# Interface side chains of a minibinder against a DUF3795 protein

The binder covers a mixed surface on its target, a DUF3795 domain-containing protein from Eisenbergiella. A proline, a methionine, a histidine and a phenylalanine offer places to pack, while two stretches rich in arginine and lysine present positive charges and backbone groups available for hydrogen bonding.

Target sequence: MKNFERSNPCLSLCGLNCLLCPMQLGGHCGSCGFGSQSCPIARCILEHEKPEYCSECEEYPCRKYDHIDEWDSFVTHQNQKINLERRQELGTERYNEEQVKRREILDRLLAEYNDGRRKTLFCLAANLLELEELSSLLEEAEEQTRSFSLKERAAYMAEQLRNCAERNRVVLKLRKKGN

Starting binder sequence: NLSPRERQEAIRELIELIPTVTNEPEEVRRALALARIAIASGDPHLIDLVYLVYERLEQDGYEGPIPGQ

Co-folded model of the target and the binder:
């Protein structure tokens, strides 16, 4: 979108985590205003001089948010509203520190445990699982998979992430409209 | 190799498929056609998008071959 600027690369206008998105990781998306020319939320902010985040708008949550987290896109929307609220609670700087830690974990997962088909799974995990759980899983995996092939390491990590998600009642799938 | 227009059309089609693709025969054929184009082109951006499509197909129960693997 023309004349669109953002100062925070970690959080979209609407609460999606740009650092933890498979499209941003692949260089297909530059963040809000560069990935979709028709995003209603980005247009609303441009046209009405709204705050940098929707959570700071006097009308939030407006009607654009009524169903925004009921299905997913390229990235999970399950934590979308929570992210906006957490940024508001912690402030931008501390929120960004948390997301950088999540991205470092994601980078390790992709570098050490990806046999070519796990980018979406790892983005889901980095978005939705607790930082302490993710850190513990990586430490344990380093010990347990030391002699494994990449294919075996990938299968091990996928199983551990799914087990962690199950224990915490987290959905590690991108949900389709009409679920 | 792909012209700039053909490349952009492939990108748009792959981006559309990633959030919507299902394990139906017609959609699998469409994904395969795009995968063959992407691999033949050698374009890393197209190939990355193809593998995102296949990850979604696998989530939907696809167990067939994945081009380039």
């Amino acid at each position: 979108m023309k004349n669109f600027e953002r100062s925070n690369p970690c959080l979209s206008l609407c609460g999606l985590n740009c650092l933890l998105c498979p499209m941003q990781l692949g260089g297909h998306c530059g963040s809000c205003g560069f990935g979709s020319q028709s995003c209603p939320i980005a247009r609303c902010i441009l046209e009405h001089e709204k705050p940098e985040y929707c959570s700071e708008c006097e009308e939030y949550p407006c009607r654009k948010y009524d169903h925004i987290d009921e299905w997913d896109s390229f990235v999970t929307h399950q934590n979308q509203k929570i992210n906006l609220e957490r940024r508001q609670e912690l402030g931008t700087e501390r929120y960004n520190e948390e997301q950088v830690k999540r991205r470092e974990i994601l980078d390790r997962l992709l570098a050490e445990y990806n046999d070519g088909r796990r980018k979406t799974l790892f983005c889901l995990a980095a978005n939705l699982l607790e930082l302490e759980e993710l850190s513990s899983l990586l430490e344990e995996a380093e010990e347990q998979t030391r002699s494994f092939s990449l294919k075996e390491r990938a299968a091990y990590m996928a199983e551990q992430l799914r087990n962690c998600a199950e224990r915490n009642r987290v959905v590690l799938k991108l949900r389709k409209k009409g679920n | 190799n792909l012209s700039p227009r053909e490349r952009q059309e492939a990108i748009r089609e792959l981006i559309e498929l990633i959030p919507t693709v299902t394990n139906e025969p017609e959609e699998v054929r469409r994904a395969l056609a795009l995968a063959r184009i992407a691999i033949a082109s050698g374009d890393p951006h197209l190939i990355d998008l193809v593998y995102l499509v296949y990850e979604r197909l696998e989530q939907d129960g696809y167990e067939g071959p994945i081009p380039g693997q």

The 69-residue minibinder makes most of its contacts through helix 3. Binder H45, D48, L49 and L52 lie over target P22, M23, H28 and K119. Farther along, binder E55 and E58 meet the target segment from R117 to T120, and the end of the helix reaches target K173, L174 and K176. Helix 1 and the following loop place binder I15, I18 and P19 against target F74.

All structures and binding outcomes here are computer predictions rather than measurements. Each round makes one replacement in the best design so far.

1. The first replacement is I15→Q, in helix 1, where the isoleucine rests against target M23 and F74. The change is predicted to strengthen binding, and it is carried forward. Glutamine keeps the F74 contact and gives up M23, while binder P19 moves from target F74 to L174 and binder D48 trades its salt bridge with target K119 for packing against H28. The benefit may come from this resettling, although no single contact explains it.

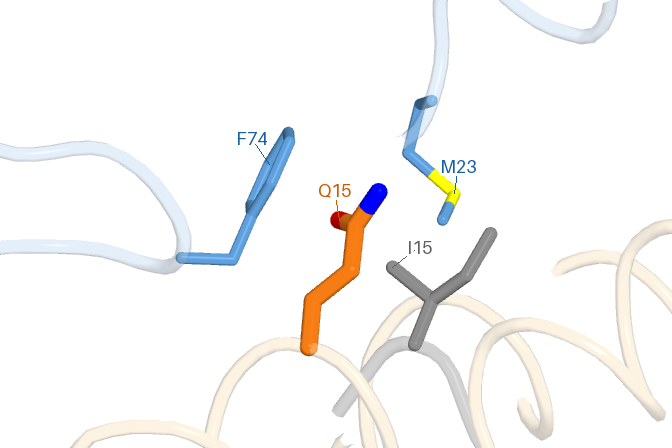
The I15→Q site, with the old side chain in gray, the new one in orange and target M23 and F74 in blue. In every panel, a dashed line is a polar contact in that particular model; the description keeps to bonds found in a majority of the models.

2. I66→Y puts an aromatic ring in the binder's last loop, where isoleucine touches target R117. The replacement is predicted to be neutral, so I66 stays. Tyrosine lies against the same arginine, which suggests that the larger side chain adds little to the cover that isoleucine already provides.

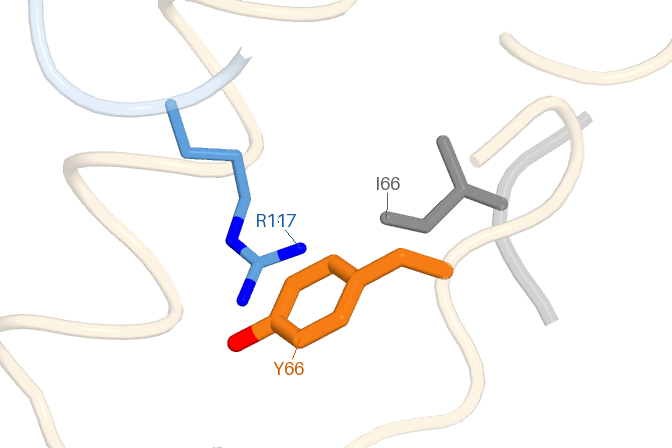
Binder I66→Y beside target R117.

3. L49→T replaces a helix 3 leucine that contacts target M23. The variant ranks far worse and is set aside. Threonine makes no lasting contact with the target, and binder Q15 loses target F74. The short, polar side chain probably cannot reach the methionine, and its β-branching is also less favorable in a helix.

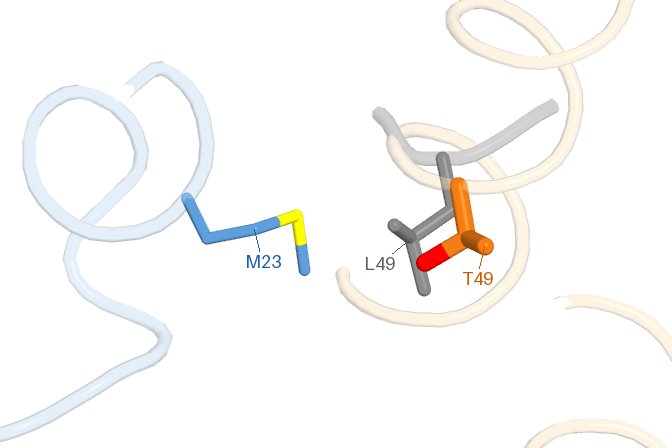
The L49→T replacement, shown with target M23.

4. P44→Y alters a residue early in helix 3 that only grazes target H28. This variant underperforms in silico, and proline is retained. Tyrosine finds no steady partner, the binder shifts on the target, and binder E55 stops packing against target R118. The rigid proline may help position the helix despite having little contact of its own.

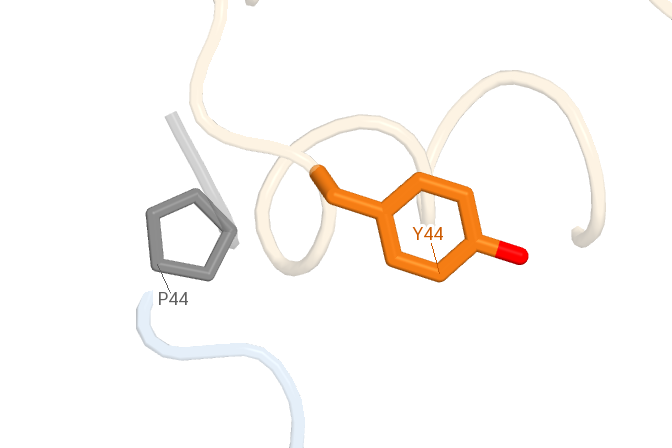
The P44→Y site, with the old binder superimposed on the new pose.

5. In E58→M, methionine takes the place of a helix 3 glutamate that lies against target R117 and forms a salt bridge with it. The replacement is expected to reduce affinity sharply and is dropped. No reliable binding arrangement emerges, so new contacts cannot be assigned. Methionine offers length and packing surface without charge, which points to the ion pair as the likely contribution of E58.

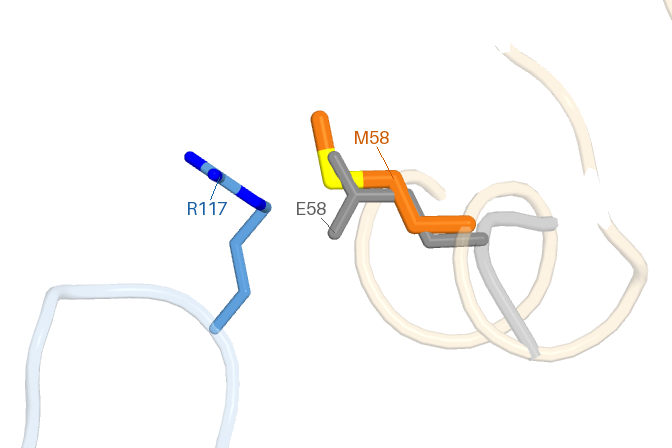
The E58→M variant laid onto the earlier design's pose, with target R117.

6. H45→Y enlarges a helix 3 ring that sits against target H28. It is predicted to weaken binding, and the best design so far keeps histidine. Tyrosine reaches both M23 and H28, but binder E55 loses its packing against target T120 and its hydrogen bond to the L121 backbone. Accommodating the bulky ring may disturb the fit farther along the helix.

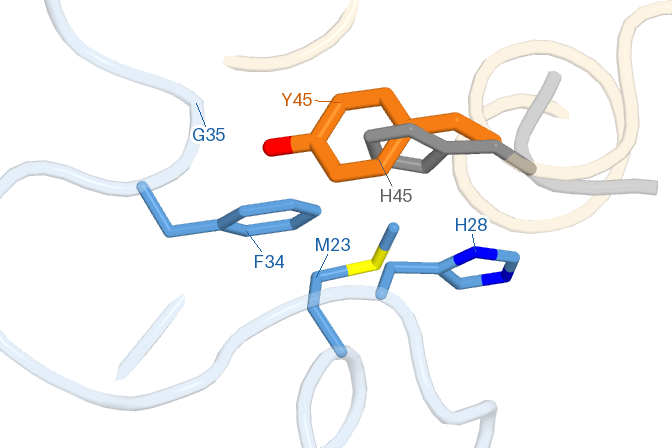
Binder H45→Y among target M23, H28, F34 and G35.

7. E55→Q exchanges a carboxylate for an amide in helix 3. The glutamate nestles against target R117 through T120 and hydrogen bonds to the backbone of K119, T120 and L121. The replacement is predicted to be strongly deleterious and is not kept. Glutamine retains only T120, through packing and hydrogen bonds. A run of backbone NH groups at the start of a helix often favors an anion, and a neutral amide probably serves this site poorly.

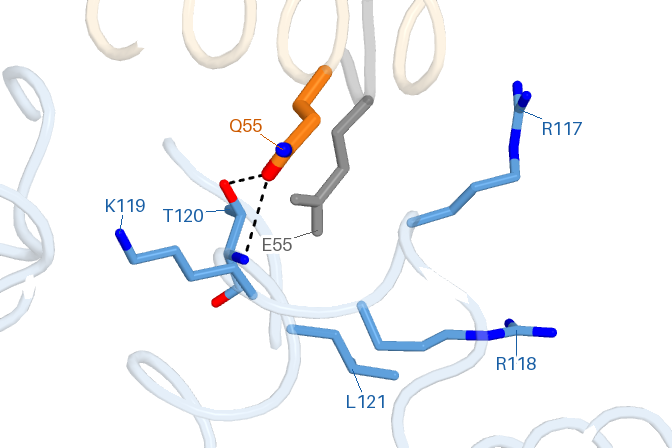
The E55→Q replacement beside target R117, R118, K119, T120 and L121.

8. Q15→L returns a hydrophobic residue to the helix 1 position where glutamine touches target F74. The variant ranks worse, so Q15 remains. Leucine also contacts F74, while binder P19 regains that ring and loses target L174, much as in the starting design. Both isoleucine and leucine thus trail glutamine. The position may prefer a polar side chain, though the direct contacts do not show why.

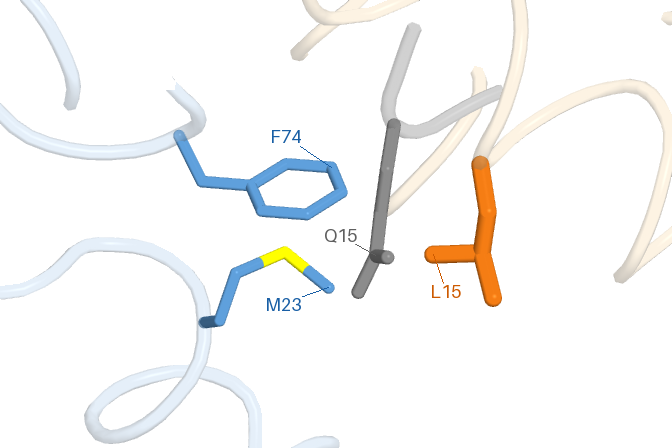
Binder Q15→L with target M23 and F74.

9. P19→A removes the proline ring from the loop after helix 1, where it meets target S73 and L174. Affinity is expected to fall, and the replacement is discarded. Alanine merely brushes target F74, and binder Q15 loses its contact with that residue. Proline probably supplies both a packing surface and a restraint on the loop's shape.

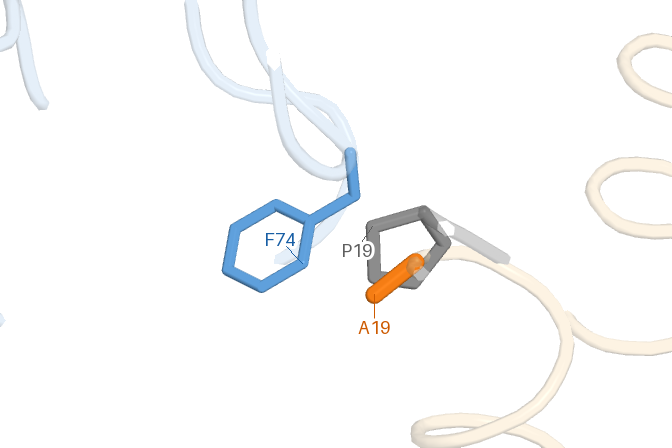
The P19→A site and target F74, with the old binder overlaid on the new pose.

10. D48→Q lengthens and neutralizes a helix 3 aspartate that packs against target H28 and hydrogen bonds to it. The variant underperforms by a wide margin in silico and is rejected. It cannot be placed on the target with confidence. Either the lost charge or the added length could be responsible, and this round alone cannot separate them.

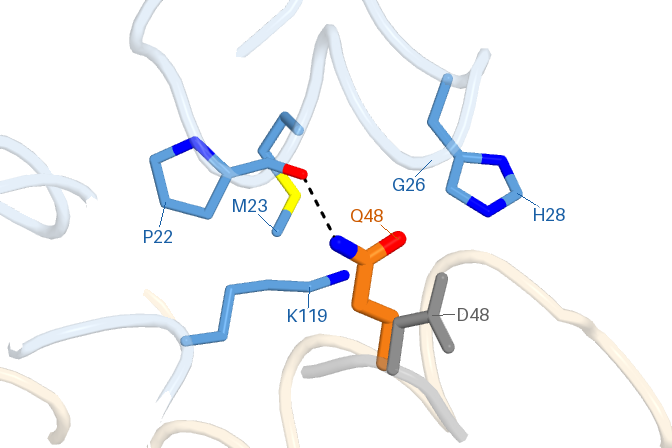
Binder D48→Q with target P22, M23, G26, H28 and K119.

11. E55→D keeps the charge but shortens the side chain that reaches the backbone of target K119, T120 and L121. Binding is predicted to weaken greatly, so glutamate stays. The binder shifts, and aspartate forms a salt bridge with target R117 and a hydrogen bond with T120, but none of the backbone bonds survives. Negative charge alone appears insufficient without the length to deliver it.

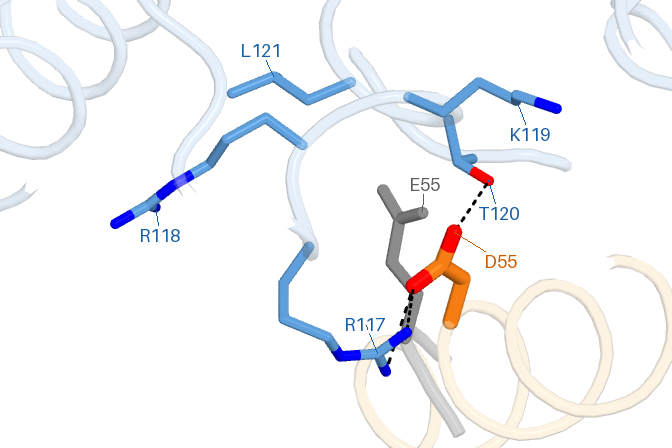
The E55→D replacement alongside the target segment from R117 to L121.

12. D48→N places an amide of nearly the same size where aspartate hydrogen bonds to target H28. This design ranks far worse, has no dependable bound pose and is not retained. Since both amides fare poorly, charge is the likelier requirement. Target K119, which pairs with D48 in the starting design, may still attract it without a steady salt bridge.

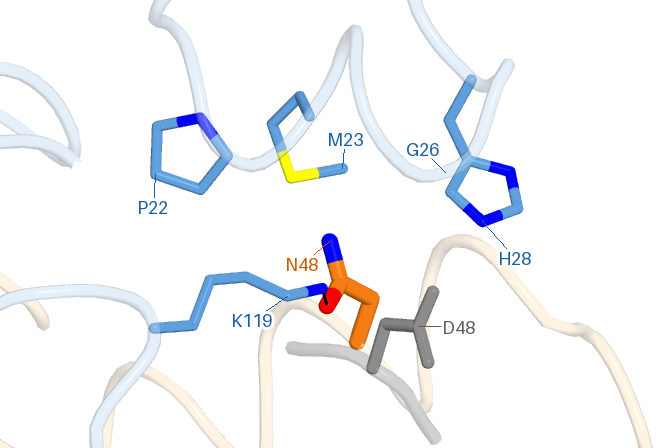
The D48→N site amid target P22, M23, G26, H28 and K119.

13. P19→N introduces a polar side chain at the loop position that touches target S73 and L174. The change is predicted to be deleterious, and P19 is kept. Asparagine hydrogen bonds to the backbone of target F74, but binder Q15 loses F74 and binder E55 loses its bond to target L121. Alanine causes these losses too, supporting the idea that proline's shape matters more than an added hydrogen bond.

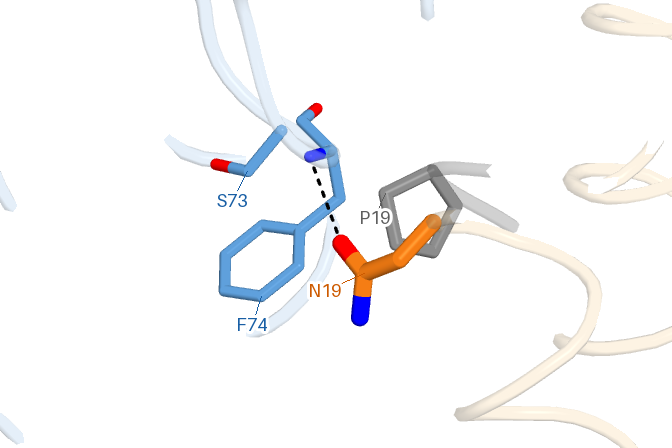
Binder P19→N with target S73 and F74, the old binder superimposed on the new pose.

14. H45→M substitutes a flexible, nonpolar chain for the histidine lying against target H28. The replacement is expected to enhance affinity, and I15→Q + H45→M becomes the best design so far. Methionine contacts both M23 and H28 of the target, with no changes elsewhere. Tyrosine reaches the same pair, so methionine's advantage probably lies in adapting to this patch without disturbing binder E55.

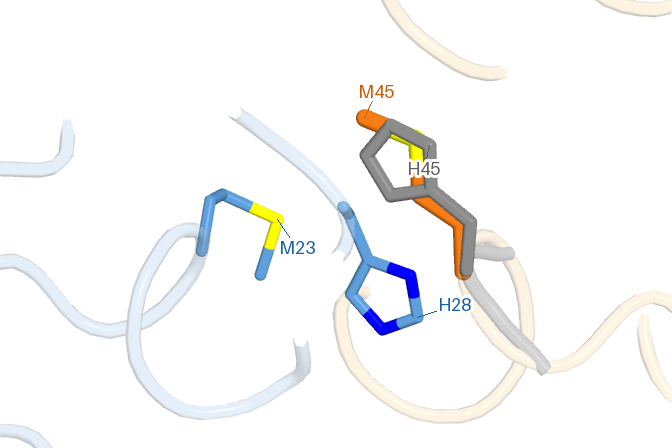
The H45→M replacement next to target M23 and H28.

15. L52→K brings a positive charge to the middle of helix 3, where leucine packs against target P22 and K119. It is predicted to weaken binding severely, and leucine is retained. No trustworthy pose is obtained. A plausible explanation is that lysine puts a charge into a nonpolar contact while also facing repulsion from target K119.

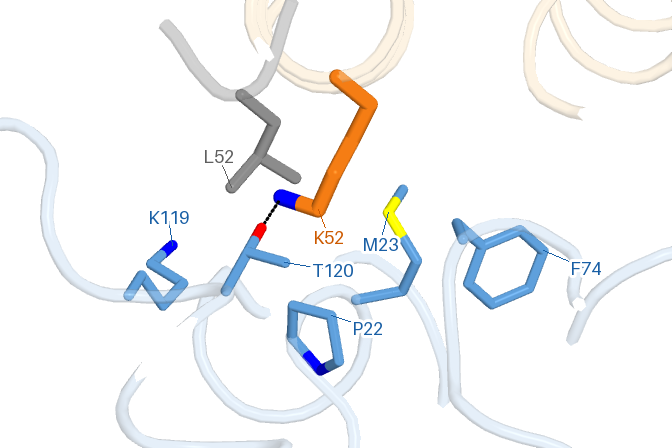
Binder L52→K with target P22, M23, F74, K119 and T120.

16. I39→R changes a helix 2 residue that has no persistent contact with the target. The variant ranks about the same and is not adopted. Arginine likewise finds no target partner, which probably explains the tolerance. Binder Q59 and D60 gain contacts with target K173, but these bring no clear predicted benefit.

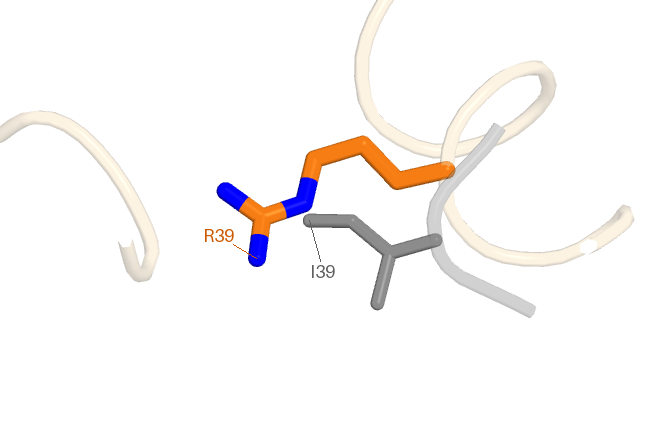
A close view of the binder's I39→R replacement.

17. E55→R reverses the charge of the glutamate held against target R117 through L121. The variant underperforms heavily in silico, and E55 remains. In a shifted pose, arginine touches target R117 and T120, makes none of the backbone hydrogen bonds and brings its positive charge close to that of R117. Together with the glutamine and aspartate variants, this suggests that the site needs both the charge and the reach of glutamate.

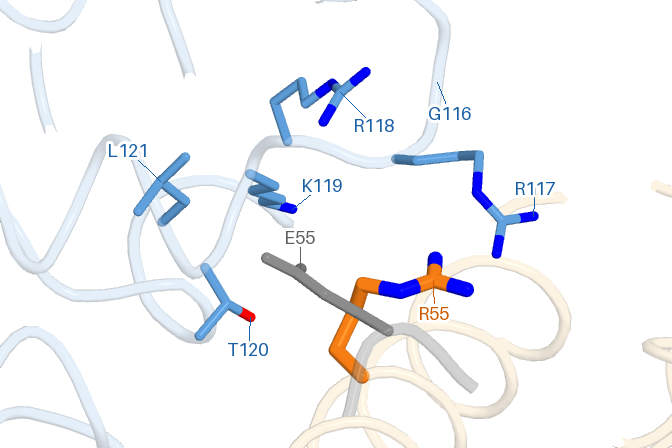
The E55→R site with the target segment from G116 to L121.

The best design overall is I15→Q + H45→M. It ranks far better than the starting design, and its interface is predicted with confidence.

Final binder sequence: NLSPRERQEAIRELQELIPTVTNEPEEVRRALALARIAIASGDPMLIDLVYLVYERLEQDGYEGPIPGQ

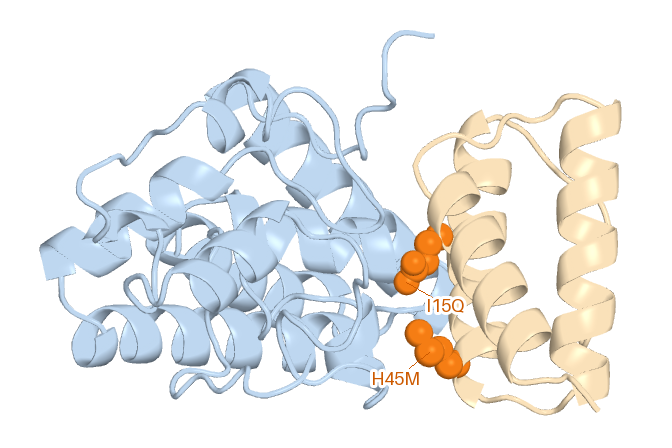
The whole final complex, with the target in pale blue, the binder in pale orange and the side chains from I15→Q + H45→M as orange spheres.

The predictions favor a binder whose helix 3 combines precisely placed acids with nonpolar packing. Position 55 needs glutamate to reach the backbone of target K119, T120 and L121. Glutamate at 58 pairs with target R117, and aspartate at 48 hydrogen bonds to target H28. Leucines at 49 and 52 cover target M23 and P22, and a flexible methionine at 45 spans target M23 and H28. Beside target F74, glutamine is preferred at binder position 15, while prolines at 19 and 44 appear to maintain the fit.

The changes to avoid, according to these predictions, are neutralizing any of the three acids, shortening E55 or reversing its charge, putting polar or charged residues in place of the two leucines, and replacing either proline. Tyrosine at 45 and isoleucine or leucine at 15 are also disfavored, whereas positions 39 and 66 each tolerate the one replacement tried. A new contact is best judged together with what it displaces elsewhere in the interface.